# Questions and answers on a minibinder for the thioesterase PaaI

## What is the target, and how does the starting design sit on it?

The target is hydroxyphenylacetyl-CoA thioesterase PaaI from Clostridia, an enzyme that cleaves a thioester bond; the sequence shown may be one domain of it.

Target sequence: MENKIIAELKEKFLEDRYPQFLGIKLLKLEDGRAEVEMVVEKEHLNLFGITHGGVIFSLADTALGLASNSSGQNSVALNCSINFIKATKSGEVLRAEAVEVKRTRKTGVYTVNVFDSQNNLVALATGTCYILSNQK

The binder is a small helical protein of 89 residues.

Starting design: GVKPFSEEELKEKYPEFIEYLKERYGESEPEFSEEEIREILKAAKKFAKEEDIPFDTAALGFYVRLRNEAELSPEAGRKMMEKIKKAAQ

Here is the predicted structure of the unmutated complex.
Amino acid sequence: MENKIIAELKEKFLEDRYPQFLGIKLLKLEDGRAEVEMVVEKEHLNLFGITHGGVIFSLADTALGLASNSSGQNSVALNCSINFIKATKSGEVLRAEAVEVKRTRKTGVYTVNVFDSQNNLVALATGTCYILSNQK
Amino acid sequence: GVKPFSEEELKEKYPEFIEYLKERYGESEPEFSEEEIREILKAAKKFAKEEDIPFDTAALGFYVRLRNEAELSPEAGRKMMEKIKKAAQ
Repeated sequence: MENKIIAELKEKFLEDRYPQFLGIKLLKLEDGRAEVEMVVEKEHLNLFGITHGGVIFSLADTALGLASNSSGQNSVALNCSINFIKATKSGEVLRAEAVEVKRTRKTGVYTVNVFDSQNNLVALATGTCYILSNQK
Repeated sequence: GVKPFSEEELKEKYPEFIEYLKERYGESEPEFSEEEIREILKAAKKFAKEEDIPFDTAALGFYVRLRNEAELSPEAGRKMMEKIKKAAQ
């Protein structure tokens, strides 16, 4: 049986317009873990004809936000660093997987891997999130 | 340009693609008709050559596009299917 916190977050994600604008869809959501996917379209390409780094970051950030909020406590990103590893182009399918490394009362640390459809690493991100307190 | 798949080629490619989708997304995939999937494969052959990407990559891309639009609404799914049919010729 799917946990109530996860089900509610999935419903809230359907209302998040920016990932929808980019074509980002949720594949999997668990406590501390999220997978999202998108197809690279021509509108996502930079001037060199490869996927814009900002688009790849947006996919990774979406996974990070879902993974960090999966505990039921609201959290916001404090820092996110990304390395772009492999160029991709129109027609390719990108998948981001965010996984919790460590969560304390106030912070969460996550890694996000972005893969192409052949499971080659496209990008790697690390993010730190601040956990908002209901007591505040 | 690009030669369409023969019926014999489609008979080979179709089960390979179905198995790939099940491995990637689960045993309930796909939720589209055989005819719809065959149109995806035809479009993917042309797109893969035109864009110089692997056939399997192109096929997955069309599948994901269709699934994403169909999840929005039946009308969006039908419009995407029409685009795929046009790409397949």

The structures here are computed models, and every verdict on binding is a prediction drawn from them, not a measurement. Whether any design really binds is unknown.

In the model, the binder's third helix lies along target strands. Its Leu60 and Val64 pack on the target's Val93 and Val39, while Arg65, Arg67 and Glu71 form salt bridges with Glu41, Glu37 and Lys25. On the first helix, Tyr20 hydrogen-bonds to the backbone of Ser117, and Arg24 and Tyr25 both engage Glu37. Phe47, on the second helix, packs on Gly91, and the loop after it runs past Lys89.

## Arg65→Tyr

How does the Arg65→Tyr design stack up against the parent sequence on predicted binding? The original arginine, on helix 3, packs on the target's Val39 and pairs with Glu41.

Far behind it, by prediction. The model finds no dependable placement for the new complex, so tyrosine's contacts can't be read. A likely reason is charge: tyrosine is aromatic but neutral, and cannot replace the salt bridge to Glu41.

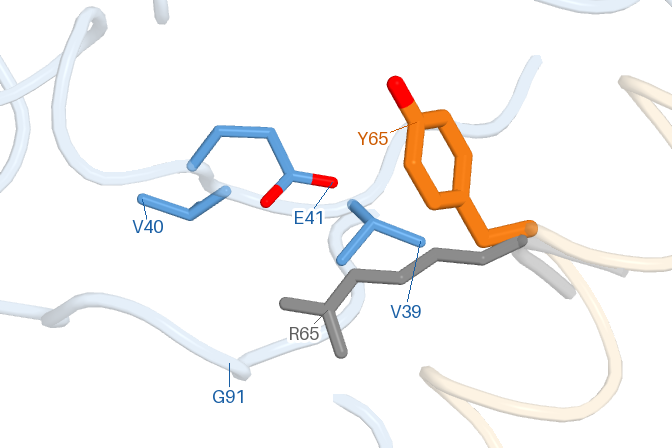
Arg65→Tyr laid onto the parent's pose, near target Val39, Val40, Glu41 and Gly91; the old side chain is gray, the new one orange and the target's residues blue. Only one of the repeated predictions is pictured each time, with dashes for its possible hydrogen bonds; the text follows the consensus of the predictions, so the two can differ.

## Asn68→Lys/Glu71→Gln

What does Asn68→Lys/Glu71→Gln do to predicted affinity for the target? Both positions are on helix 3 and face the target's Lys25: Asn68 packs on it, and Glu71 forms a salt bridge with it.

It lowers it, by a large margin in the prediction. Lys68 now only grazes Gly23 and Lys25, and Gln71 makes just slight contact with Lys25. The pair probably suffers from charge, since one mutation adds a positive group near a lysine and the other removes the negative partner. Their separate shares are unknown.

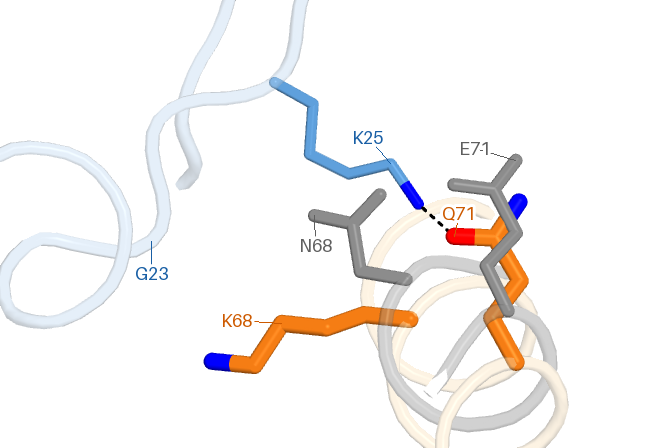
Asn68→Lys and Glu71→Gln beside target Gly23 and Lys25.

## Tyr20→His/Val64→Thr

Does Tyr20→His/Val64→Thr compromise predicted binding? Tyr20, on helix 1, hydrogen-bonds to the backbone of the target's Ser117; Val64, on helix 3, packs on Val39.

Yes, severely, according to the model. His20 holds no lasting contact with the target, while Thr64 still packs on Val39. The lost contact at position 20 may matter, but threonine is also more polar than valine against an apolar neighbor, and the two effects aren't separated.

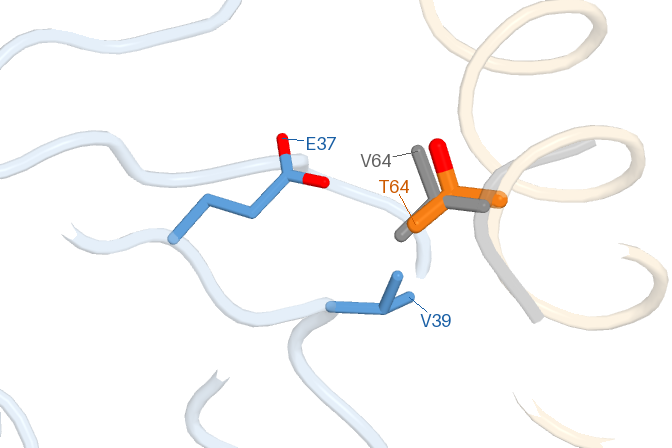
Val64→Thr near target Glu37 and Val39.

## Tyr25→Asn/Pro54→Thr

How does the Tyr25→Asn/Pro54→Thr design compare with the parent sequence on predicted binding? Tyr25, on helix 1, packs on the target's Glu37 and hydrogen-bonds to it. Pro54, in the loop before helix 3, makes only a glancing contact with Gln118.

It ranks far behind. Asn25 keeps no steady hold on the target, and Thr54 touches Gln118 as lightly as proline did. Asparagine is much smaller than tyrosine and has no aromatic ring, which may explain the lost contact, though the design tests both mutations together.

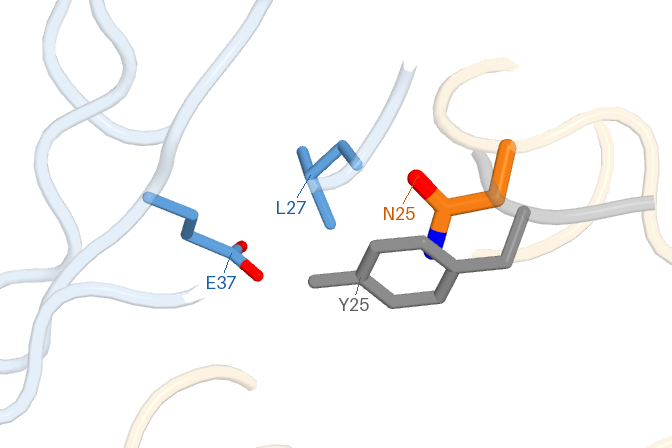
Tyr25→Asn near target Leu27 and Glu37.

## Leu60→Trp

What does Leu60→Trp do to predicted affinity? Leu60 sits on helix 3 and packs on the target's Val93.

It lowers it greatly in the prediction. Yet Trp60 still packs on Val93 and adds Ser117, so the contacts alone don't explain the drop. Tryptophan's bulk may be hard to accommodate here, but that is only an inference.

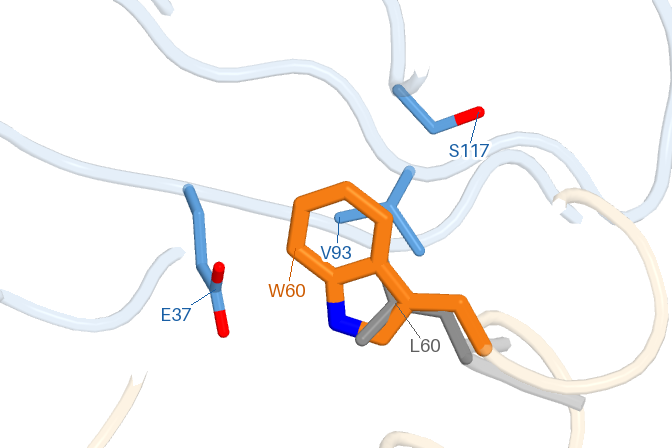
Leu60→Trp near target Glu37, Val93 and Ser117.

## Glu71→Arg

Is predicted binding compromised by Glu71→Arg? The glutamate, on helix 3, forms a salt bridge with the target's Lys25.

Yes, and heavily. The model offers no trustworthy position for Arg71. The likely cause is charge reversal: a positive side chain now faces a positive lysine, where attraction would give way to repulsion.

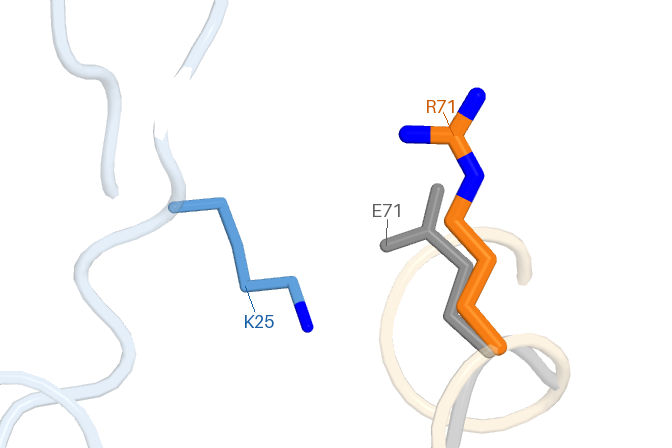
Glu71→Arg laid onto the parent's pose, near target Lys25.

## Arg65→Asn/Arg67→Leu

How does the Arg65→Asn/Arg67→Leu design fare against the parent sequence in predicted binding? Both arginines are on helix 3. Arg65 packs on the target's Val39 and pairs with Glu41; Arg67 pairs with Glu37.

Well behind it. The modeled pose is too uncertain to say what Asn65 or Leu67 touches. Both replacements are uncharged, so neither can form a salt bridge with the target's glutamates, a plausible reason for the joint result.

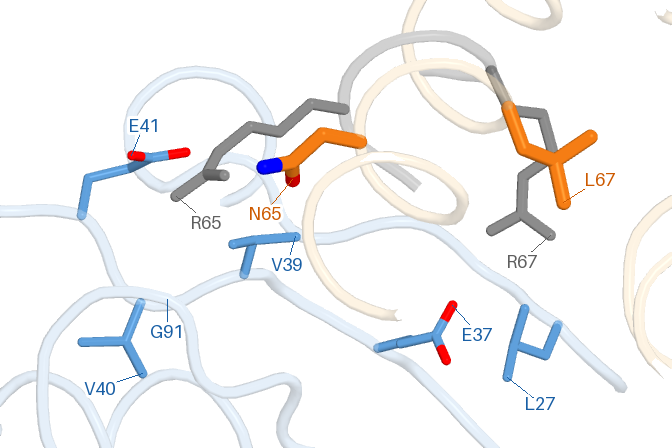
Arg65→Asn and Arg67→Leu laid onto the parent's pose, near target Leu27, Glu37, Val39, Val40, Glu41 and Gly91.

## Tyr25→His/Glu51→Ile/Ile53→Ala

What happens to predicted affinity with Tyr25→His/Glu51→Ile/Ile53→Ala? Tyr25 packs on the target's Glu37 and hydrogen-bonds to it. Glu51, near the end of helix 2, uses its backbone to hydrogen-bond to Lys89, and Ile53, in the following loop, packs on Lys89 and Gly91.

It falls sharply. No new contact can be assigned with confidence. Alanine offers less apolar surface than isoleucine, which may contribute, but three mutations arrive at once and none can be singled out.

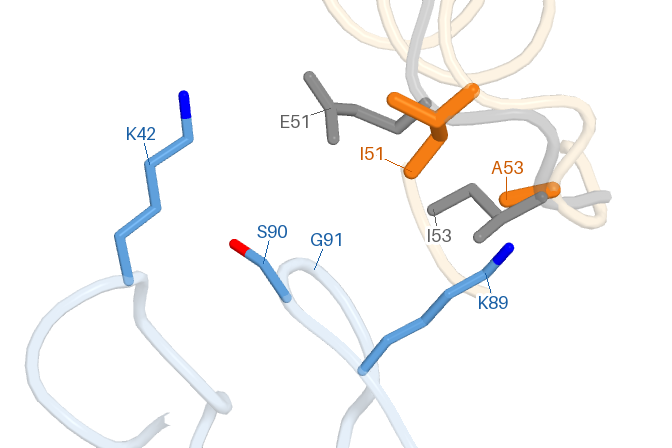
Glu51→Ile and Ile53→Ala laid onto the parent's pose, near target Lys42, Lys89, Ser90 and Gly91.

## Leu60→Ala/Arg65→Ser/Arg67→Lys

Does Leu60→Ala/Arg65→Ser/Arg67→Lys leave predicted binding intact? All three positions are on helix 3: Leu60 packs on the target's Val93, Arg65 packs on Val39 and pairs with Glu41, and Arg67 pairs with Glu37.

No, it is badly compromised. The model can't settle the new side chains against the target. Ala60 is smaller than leucine and Ser65 lacks arginine's charge, so either could weaken the interface; Lys67 at least keeps a positive charge. The design doesn't apportion the loss.

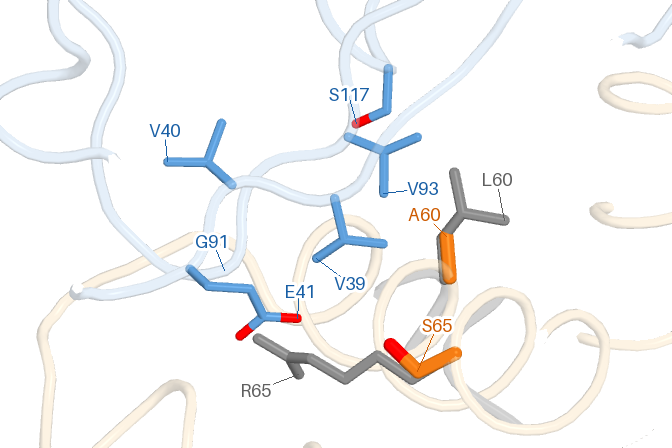
Leu60→Ala and Arg65→Ser laid onto the parent's pose, near target Val39, Val40, Glu41, Gly91, Val93 and Ser117.

## Asp52→Trp/Arg65→Phe

How does the Asp52→Trp/Arg65→Phe design stack up on predicted binding? Asp52, in the loop after helix 2, hydrogen-bonds to the target's Lys89 through its backbone. Arg65 packs on Val39 and pairs with Glu41.

Far behind the parent sequence. The placement is again unreliable, so neither aromatic residue has readable contacts. Phenylalanine cannot supply the positive charge that faced Glu41, which may be part of the problem; the role of Trp52 stays open.

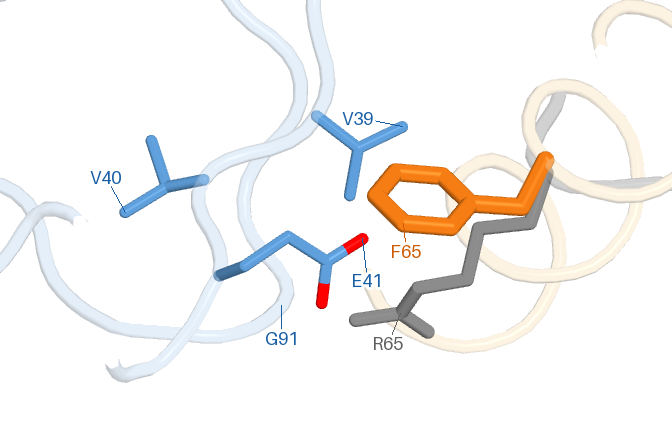
Arg65→Phe laid onto the parent's pose, near target Val39, Val40, Glu41 and Gly91.

## Glu36→Gln/Phe47→Tyr/Ala87→Val

What does Glu36→Gln/Phe47→Tyr/Ala87→Val do to predicted affinity? Phe47, on helix 2, packs on the target's Gly91. Glu36, also on helix 2, and Ala87, on helix 4, have no steady contact with the target.

It raises it plainly, and this design becomes the parent sequence. Tyr47 still packs on Gly91 and adds hydrogen bonds to Ser90 and to the backbone of Gly91. Glu51 also gains a salt bridge with Lys42. Tyrosine's hydroxyl gives an aromatic residue a polar group, a plausible benefit, but the gain belongs to all three mutations together.

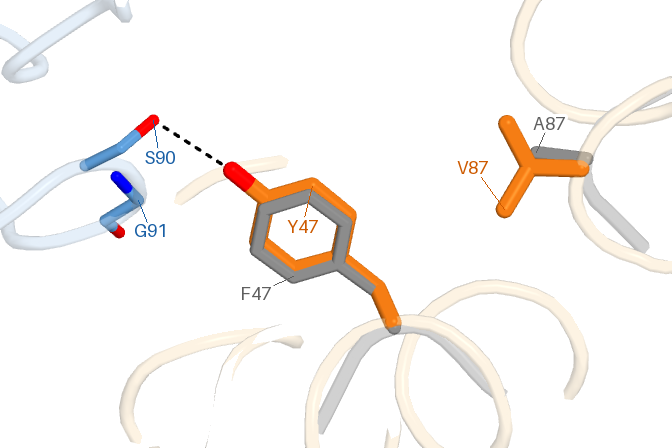
Phe47→Tyr and Ala87→Val, with target Ser90 and Gly91.

## Tyr20→Leu/Glu51→Trp

Does Tyr20→Leu/Glu51→Trp compromise predicted binding? Tyr20 hydrogen-bonds to the backbone of the target's Ser117. Glu51 now pairs with Lys42, and its backbone hydrogen-bonds to Lys89.

Yes, by a wide margin. The model gives no firm pose for Leu20 or Trp51. Leucine's side chain cannot hydrogen-bond and tryptophan carries no negative charge for Lys42, so both changes could plausibly hurt; which matters more is unresolved.

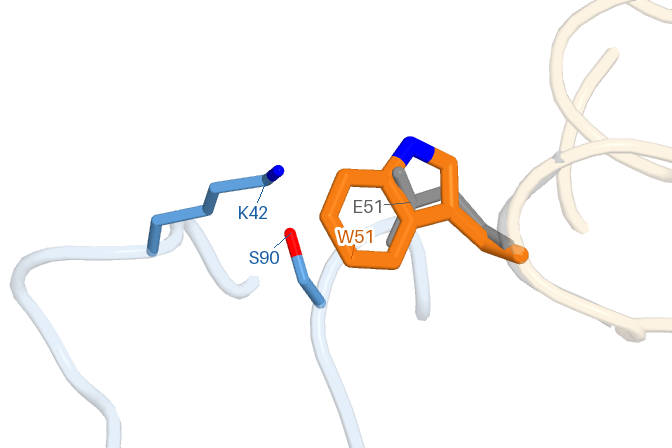
Glu51→Trp laid onto the parent's pose, near target Lys42 and Ser90.

## Asp56→Gln

How does the Asp56→Gln design compare with the parent sequence on predicted binding? Asp56, at the start of helix 3, has no steady contact with the target.

Clearly ahead, and it is carried forward as the new parent sequence. The contacts don't explain why: Gln56 gains no steady contact either, while Tyr47 loses its hydrogen bonds to Ser90 and Gly91 and Glu51 loses its salt bridge with Lys42.

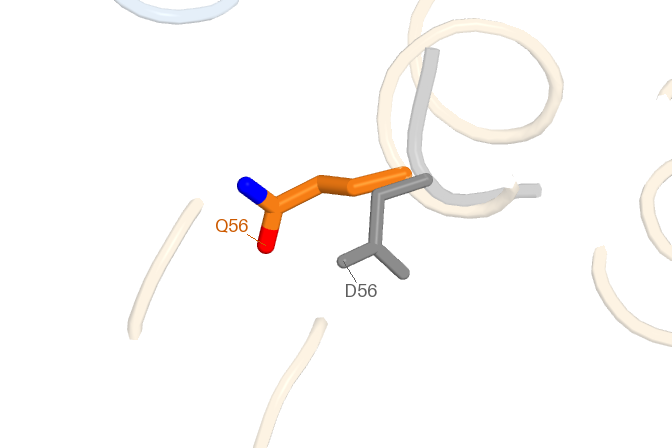
Asp56→Gln, with no target residue close enough to be drawn.

## Tyr25→Phe

What does Tyr25→Phe do to predicted affinity for the target? In the current parent, Tyr25 packs on the target's Leu27 and Glu37 and hydrogen-bonds to Glu37.

It lowers it, plainly though not drastically. Phe25 still packs on Glu37, but the hydrogen bond and the packing on Leu27 are gone. Phenylalanine keeps the ring and lacks the hydroxyl, so the missing polar contact is a reasonable explanation.

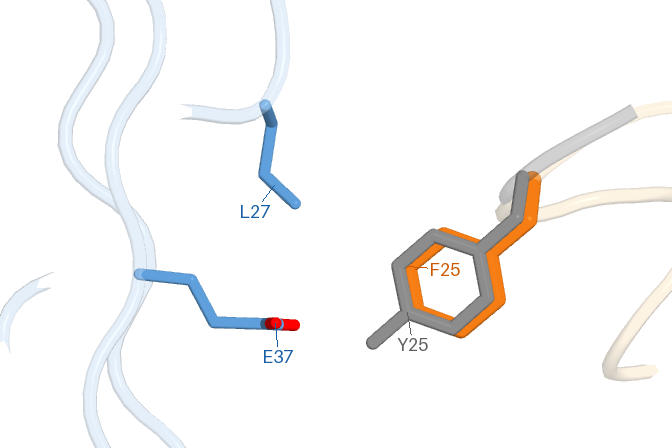
Tyr25→Phe near target Leu27 and Glu37.

## Pro54→Asn

Is predicted binding still intact after Pro54→Asn? This loop proline now packs on the target's Gln118.

Yes, it is roughly level with the parent sequence, which stays in place. Asn54 touches Gln118 only lightly, suggesting that this contact contributes little to the prediction.

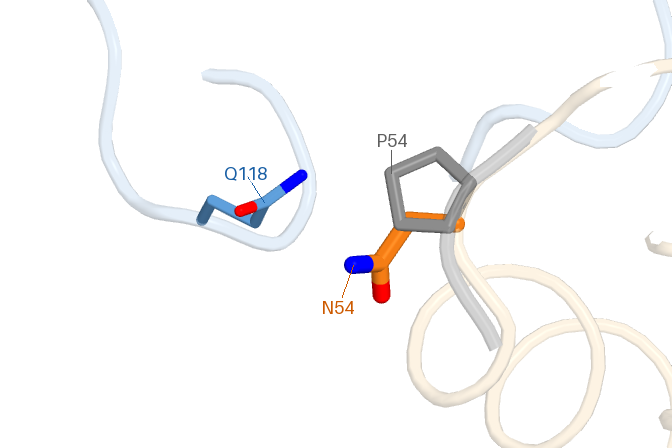
Pro54→Asn near target Gln118.

## Glu23→Lys/Thr57→Ser

How does the Glu23→Lys/Thr57→Ser design stack up on predicted binding? Glu23, on helix 1, has no steady contact with the target. Thr57, on helix 3, packs on Glu92 and Ser117 and hydrogen-bonds to Ser117.

Plainly ahead, so it replaces the parent sequence. Ser57 keeps the hydrogen bond but loses the packing, as expected of a smaller side chain. Elsewhere, Tyr47 again hydrogen-bonds to Ser90, now including its backbone, and packs on it, while Glu51 loses its backbone bond to Lys89. The two mutations aren't separated, and Lys23 gains no steady contact that would explain its part.

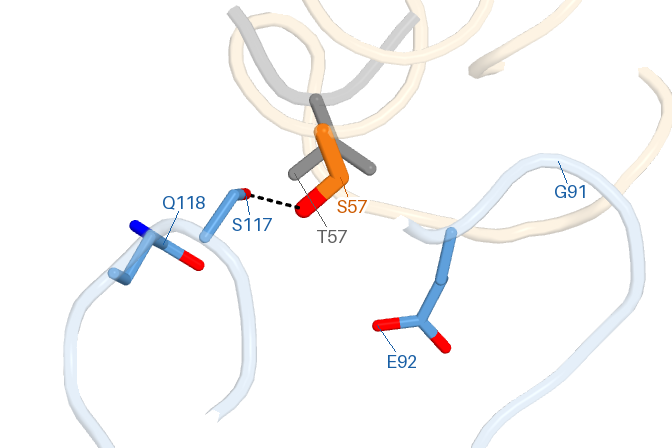
Thr57→Ser near target Gly91, Glu92, Ser117 and Gln118.

## Which design comes out on top?

The Glu23→Lys/Thr57→Ser design is the overall best. It also carries Glu36→Gln, Phe47→Tyr, Ala87→Val and Asp56→Gln, and is predicted to bind far better than the starting design, with a confidently modeled interface.

Final sequence: GVKPFSEEELKEKYPEFIEYLKKRYGESEPEFSEEQIREILKAAKKYAKEEDIPFQSAALGFYVRLRNEAELSPEAGRKMMEKIKKVAQ

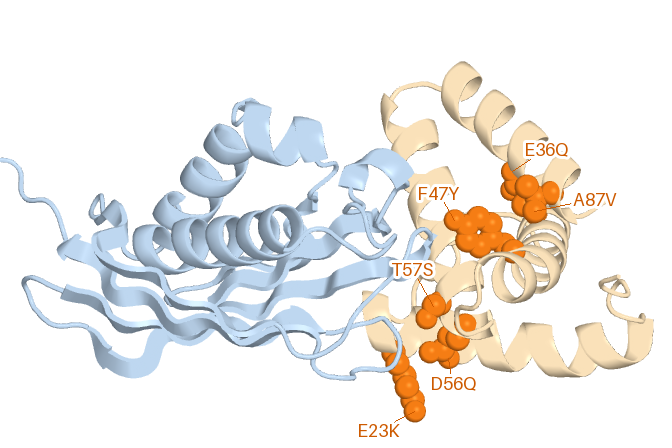
The whole final complex, with the target pale blue, the binder pale orange and the side chains that differ from the start as orange spheres.

## What does this target want from a binder?

The predictions favor a third helix whose charges complement the target's strands. Position 65 wants arginine, facing Glu41 and Val39: every neutral replacement tried ranks far worse, and tyrosine does so alone. Position 71 wants a negative charge opposite Lys25, and arginine there is best avoided. Arg67, facing Glu37, also looks worth keeping, though it is changed only in company.

Between these charges, the target offers apolar surface. Leucine is favored at position 60, where tryptophan alone ranks far worse and alanine fails in a group. Valine at 64 suits Val39, but its own weight is untested.

On helix 1, position 25 wants tyrosine, with both ring and hydroxyl; even phenylalanine costs something. Tyr20, reaching Ser117, seems worth keeping, with the caution that its replacements always come with other mutations. Tyrosine at 47 is a promising match for Ser90 and Gly91, on similarly shared evidence.

Position 54 tolerates change. Position 56 favors glutamine over aspartate, a reminder that a residue without steady contacts can still shift the prediction.